Researcher: A loop arginine, approached by both acidic and basic binder side chains, marks this site on an archaeal DUF433 domain-containing protein.

Target: MVELNEGLFIVKTKGIVGGVARIKGSRVRVSDIAVDYDYHGLSPEEIAEQYPTISASDVHAALSYYRENPGKIREEIKERENAFKER

Starting minibinder: MSKEEKAKEIVDEGVRKVSEAIKKGYSKISVESNVESYVDDIVNVLGKEPELLLEKLLRFAERLEKLGDIMVEGLPVKEGLLKRFEEVKKANQ

Predicted complex (target, then binder):
Amino acid sequence: MVELNEGLFIVKTKGIVGGVARIKGSRVRVSDIAVDYDYHGLSPEEIAEQYPTISASDVHAALSYYRENPGKIREEIKERENAFKER
Amino acid sequence: MSKEEKAKEIVDEGVRKVSEAIKKGYSKISVESNVESYVDDIVNVLGKEPELLLEKLLRFAERLEKLGDIMVEGLPVKEGLLKRFEEVKKANQ
């Protein structure tokens, strides 16, 4: 297991959602939070309301990670969008 | 409240939230993420009850399929939820 230094709430684990950055204790990815925040304009509180297993504090941690890793997270979003187009 | 009753409430809420997300025009990524989050919640409640878990995941998938072409972990929703069930079942062995 690899823990990221952006706080105790963001982790990467091989075999869990493809090993991408996620909120610890859930399968909610940083890229999930980034889409809701940037693409849909939701507040951290509104985002937390959509996901029963996370808190607004978790959302803030994910957004902090996103701000420090914007290229990696945007690339992940693009890959997920392409996967939907192939279906 | 029993585990089965809790899981039924999670399925009902998940269907409502996903339906709202689709109606609001949220991206397929956000719809997928919402579904996966409710699946996690169902597994948290029923992870050690494999017969009930399978029943509730299949019911959830059936209701979600009526809302649209929903994907989970890159698979059609029913296949995705069945994959998750097998992972949970294997983890309990």

Modeller: That is target R27, and the binder meets the site mainly through its second helix. All structures and outcomes here are computed, not measured, with each effect drawn from comparing predicted interfaces.

Researcher: Taking the start as the current lead, does the binder mutation N34T improve binding?

Modeller: No, predicted binding declines sharply. N34 only grazes target Q50 and Y51, yet the mutant has no reliable pose. Threonine's branching near the backbone may suit this helix poorly.

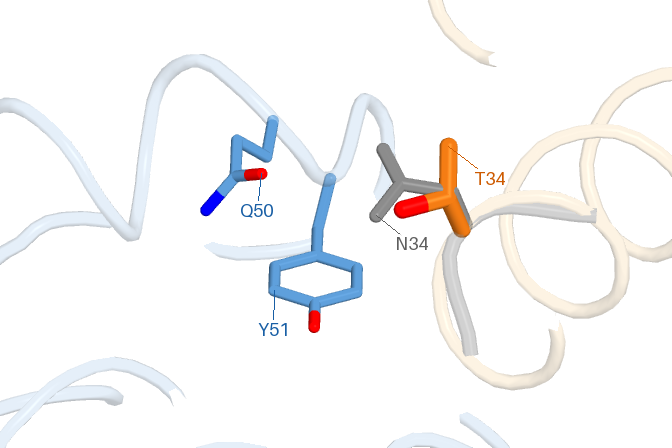
N34T overlaid on the lead's pose by target Q50 and Y51, with the old side chain gray, the new orange and target residues blue. Throughout, dashed lines are the polar contacts of just the one model drawn; some don't hold up in repeat predictions, and the text doesn't count them.

Researcher: True or false: Y38F with D40Y would outperform the current lead.

Modeller: False, it is predicted to do far worse. Y38 rests on target P52, and D40 hydrogen-bonds to the backbone of target R27. The mutant cannot be placed confidently, and either mutation could be responsible.

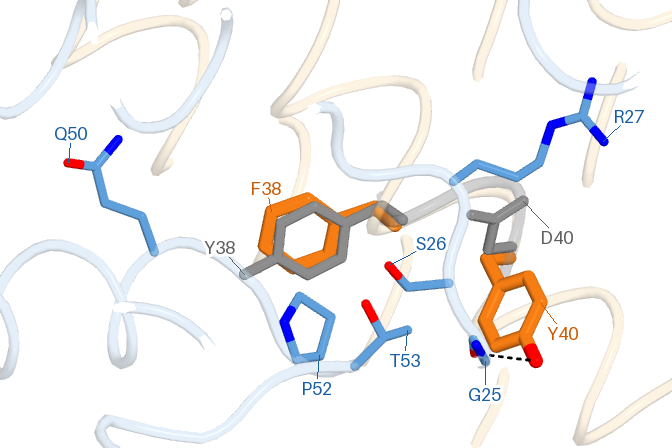
Y38F and D40Y near target R27, P52 and T53.

Researcher: What does S33M do to the interaction?

Modeller: It loosens the predicted interaction greatly, leaving no dependable pose. S33 hydrogen-bonds to target D32 and lies against target Y51, where methionine probably lacks room.

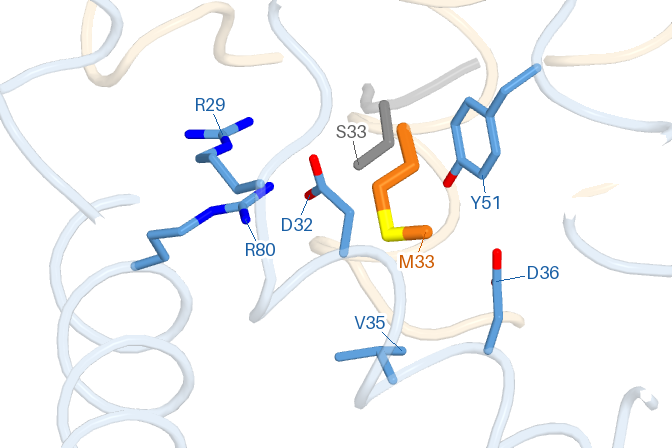
S33M amid target R29, D32 and Y51.

Researcher: Does D40Q with D41K improve binding?

Modeller: No, predicted binding is on a par, so the lead stays. Q40 gives up the backbone bond to target R27 and touches target T53, while K41 keeps target P52 but leaves T53. Neither acid seems essential when replaced this way.

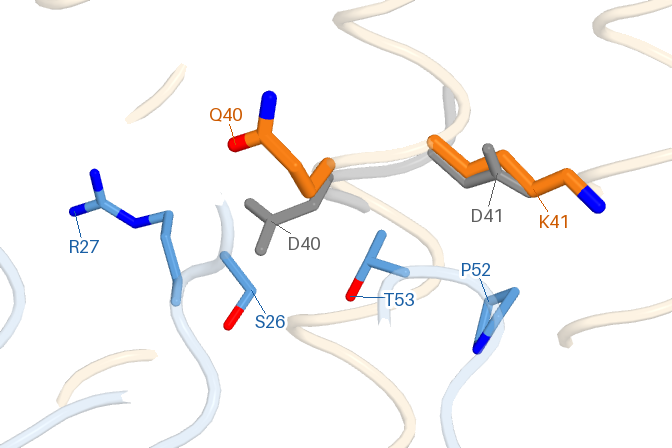
D40Q and D41K beside target R27, P52 and T53.

Researcher: True or false: K28A would beat the current lead.

Modeller: False, the two are expected to tie, and K28 stays. Both side chains touch target F84, so lysine's length and charge apparently add little.

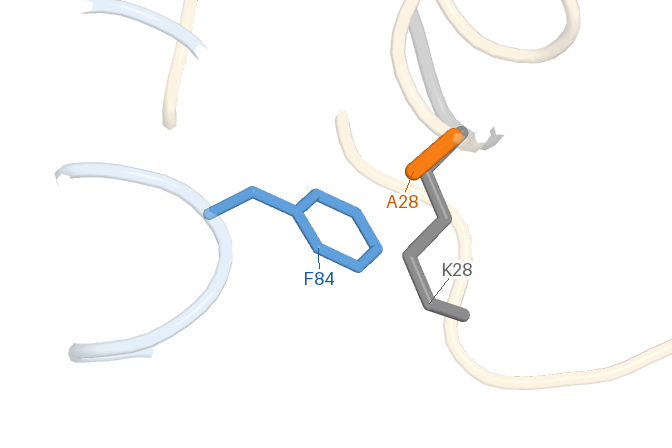
K28A next to target F84.

Researcher: What do S33W and E87D do together?

Modeller: They loosen the modelled interaction severely, and the pose becomes uncertain. S33 sits against target D32 and Y51, whereas E87 merely brushes target R27. Crowding by tryptophan is plausible, though not isolated.

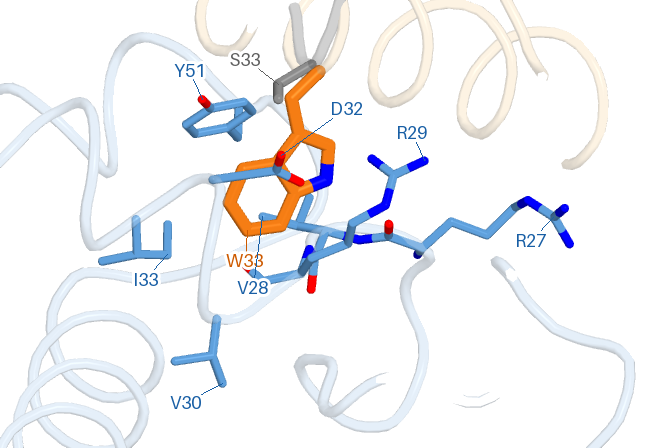
S33W overlaid on the lead's pose near target R29, D32 and Y51.

Researcher: Does S30T improve on the current lead?

Modeller: Yes, predicted binding improves, and T30 is carried forward. It keeps serine's hydrogen bond to target D36 and adds a hydrogen bond and packing with target H40. The extra methyl may fill space while orienting the hydroxyl. A close approach between binder E36 and target D32, both negative, also disappears.

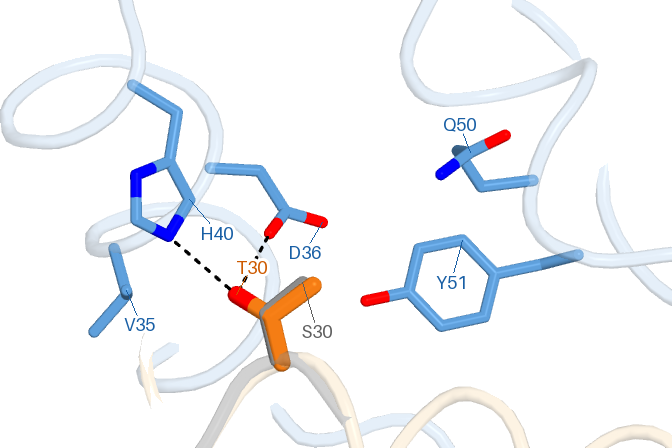
S30T beside target D36 and H40.

Researcher: True or false: adding N34M would outperform that lead.

Modeller: True, it is predicted to bind better and becomes the current lead. Methionine lies against target Q50 and Y51, which asparagine hardly reaches. A flexible, nonpolar chain probably suits the tyrosine ring.

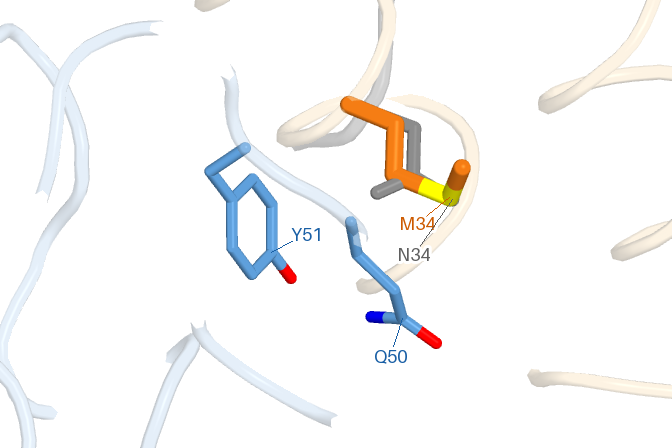
N34M beside target Q50 and Y51.

Researcher: Say what T30G does to the interaction.

Modeller: It weakens it greatly in the prediction, with no trustworthy pose. Glycine lacks the hydroxyl that bonds to target D36 and H40, and may also destabilize the helix.

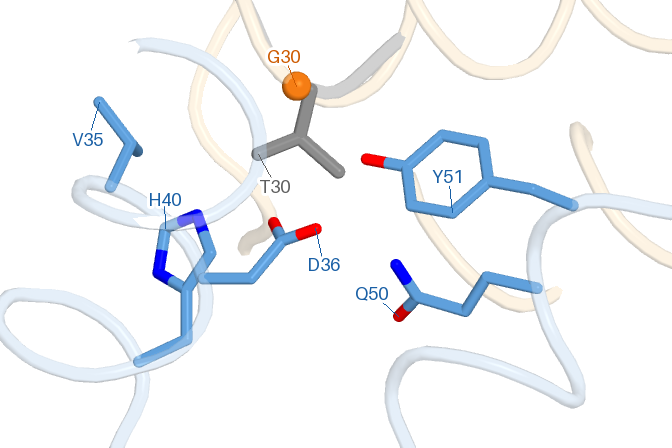
T30G overlaid on the lead's pose by target D36 and H40.

Researcher: Is binding better with E32K and R84G?

Modeller: No, predicted binding falls steeply, and no pose is convincing. E32 forms a salt bridge with target R80, which lysine would probably repel. R84G removes a positive charge near target R27 but puts glycine in a helix, so the blame may be shared.

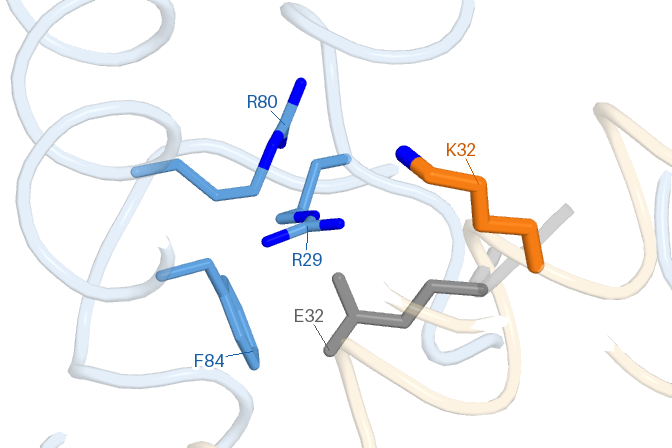
E32K near target R29, R80 and F84.

Researcher: True or false: D40T would outperform the current lead.

Modeller: False, it is expected to fall far short, with no reliable placement. D40 bonds to the backbone of target R27, but the earlier glutamine mutant loses that bond harmlessly. Threonine's short, branched shape may be the problem.

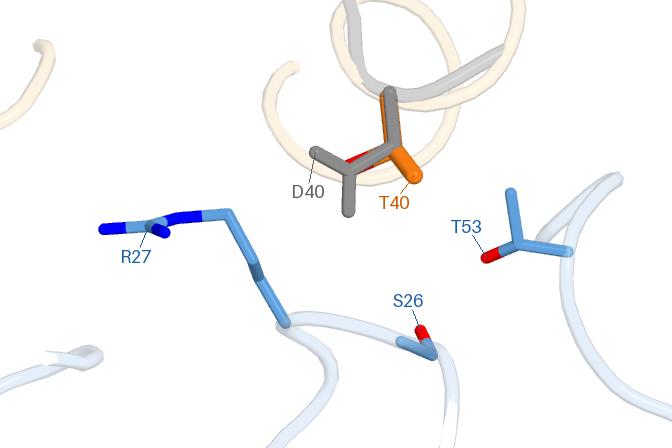
D40T overlaid on the lead's pose by target S26, R27 and T53.

Researcher: What does Y26T do?

Modeller: It loosens the predicted interaction markedly. This loop tyrosine covers target H40 and L42, while threonine scarcely reaches H40. Binder I29 and T30 lose some packing too, and new polar contacts elsewhere apparently cannot compensate.

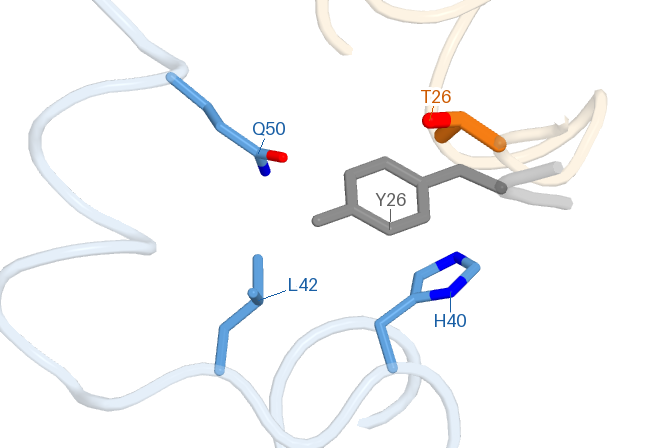
Y26T near target H40 and L42.

Researcher: Does K28D with S33G improve binding?

Modeller: Yes, predicted binding improves greatly, and both join the lead. D28 still touches target F84, while G33 only skims target D32 and Y51, where serine packs. Binder I29 gains target I77, E32 takes over the salt bridge to target R29 from binder E36, and E36 settles against target R27. Glycine may let the helix seat better, but neither mutation is tested alone.

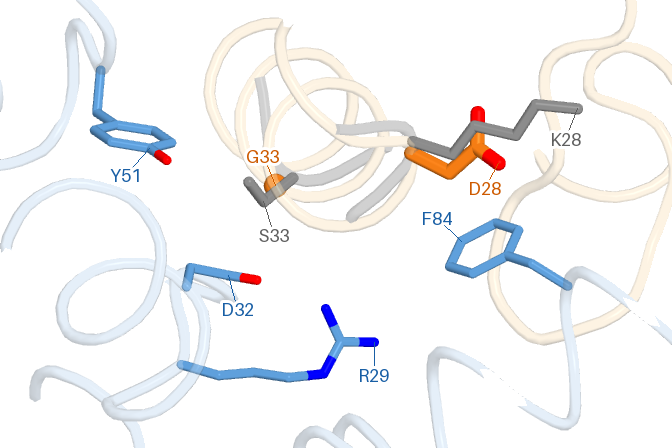
K28D and S33G with target R29, D32, Y51 and F84.

Researcher: True or false: M71F would beat this lead.

Modeller: False, a tie is predicted, so M71 stays. This loop methionine touches target F84 and R87, and phenylalanine keeps only R87. Binder D69 also loses its backbone hydrogen bond to that arginine, at no evident cost.

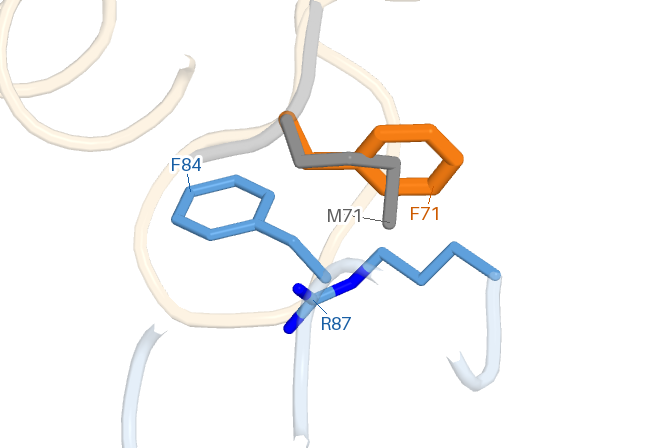
M71F beside target F84 and R87.

Researcher: How does Y38L affect the interaction?

Modeller: It loosens it greatly in the model. Leucine still meets target P52, but binder S37 loses its packing there, D41 leaves target T53, and binder E36 again nears the negative target D32. The ring may help position the helix.

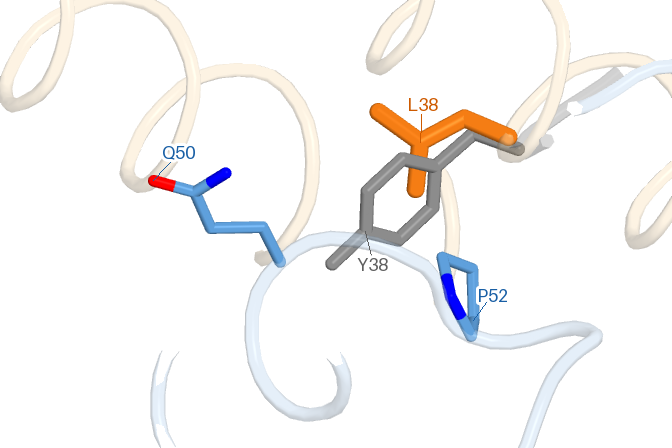
Y38L near target Q50 and P52.

Researcher: Does I29N with M71P bind better than the current lead?

Modeller: No, predicted binding drops sharply, and the pose is unresolved. I29 nestles among target V35, I77, R80 and F84, a largely nonpolar surface that probably suits asparagine poorly. Proline could also distort the loop facing target F84 and R87.

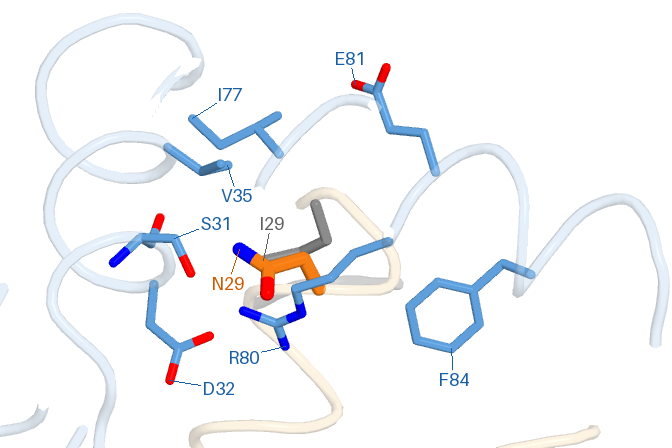
I29N overlaid on the lead's pose among target V35, I77, R80 and F84.

Researcher: True or false: I70M would outperform the current lead.

Modeller: False, they are predicted to be level, and I70 stays. This loop position seems peripheral: isoleucine just brushes target R87, and methionine makes no consistent contact.

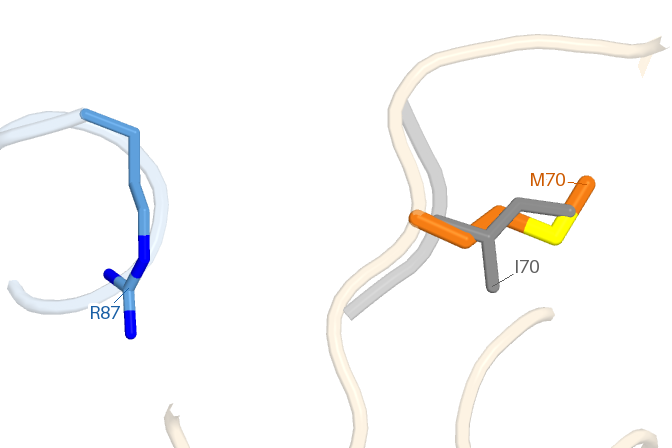
I70M near target R87.

Researcher: Say what E73K does.

Modeller: It loosens the predicted interaction. From its loop, E73 touches target V17 and forms a salt bridge with target R27, which lysine probably repels. Binder E87 also loses its bridge to that arginine, although D40 gains one.

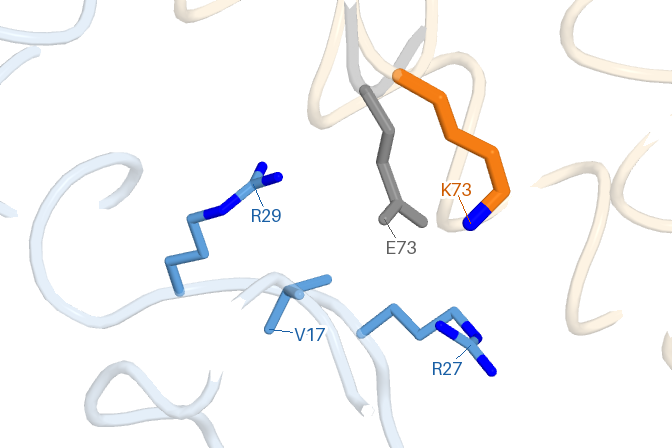
E73K near target V17, R27 and R29.

Researcher: Does M34K with E36L improve binding?

Modeller: No, computed binding is far weaker. K34 trades packing against target Q50 and Y51 for hydrogen bonds to Q50, while L36 still touches target R27. Binder Y26 loses target L42, and S37 its bond to the backbone of target T53. Lost nonpolar contact may matter, but the two mutations cannot be separated.

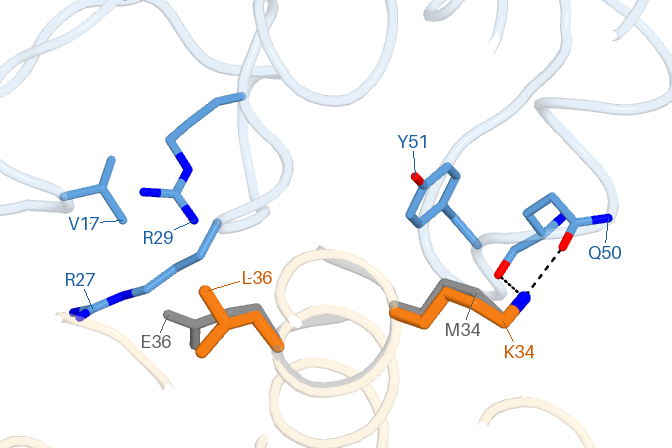
M34K and E36L with target R27, R29, Q50 and Y51.

Researcher: Which design is best overall?

Modeller: The one carrying K28D, T30 from S30T, S33G and N34M. It has a confidently modelled interface and is predicted to bind far better than the start.

Final sequence: MSKEEKAKEIVDEGVRKVSEAIKKGYSDITVEGMVESYVDDIVNVLGKEPELLLEKLLRFAERLEKLGDIMVEGLPVKEGLLKRFEEVKKANQ

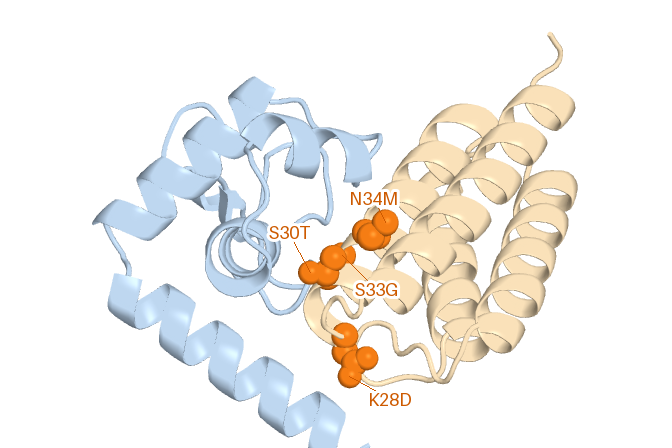
The final complex, with the target pale blue, the binder pale orange and side chains that differ from the start as orange spheres.

Researcher: What does this target want from a binder?

Modeller: The predictions favor aromatic or nonpolar packing: Y26 on target H40 and L42, M34 on target Q50 and Y51, Y38 on target P52, and probably I29 in the patch around target F84. They favor threonine at binder position 30, bonding to target D36 and H40, and very little bulk at 33, where glycine does best in company with D28. Acids suit the target's arginines, with E73 facing target R27 and, less certainly, E32 facing target R29 and R80.

Binder positions 28, 70 and 71 tolerate some change. The predictions argue against large residues at 33, glycine at 30, threonine at 34 or 40, smaller nonaromatic side chains at 26 or 38, and lysine in place of the acids at 73 and probably 32.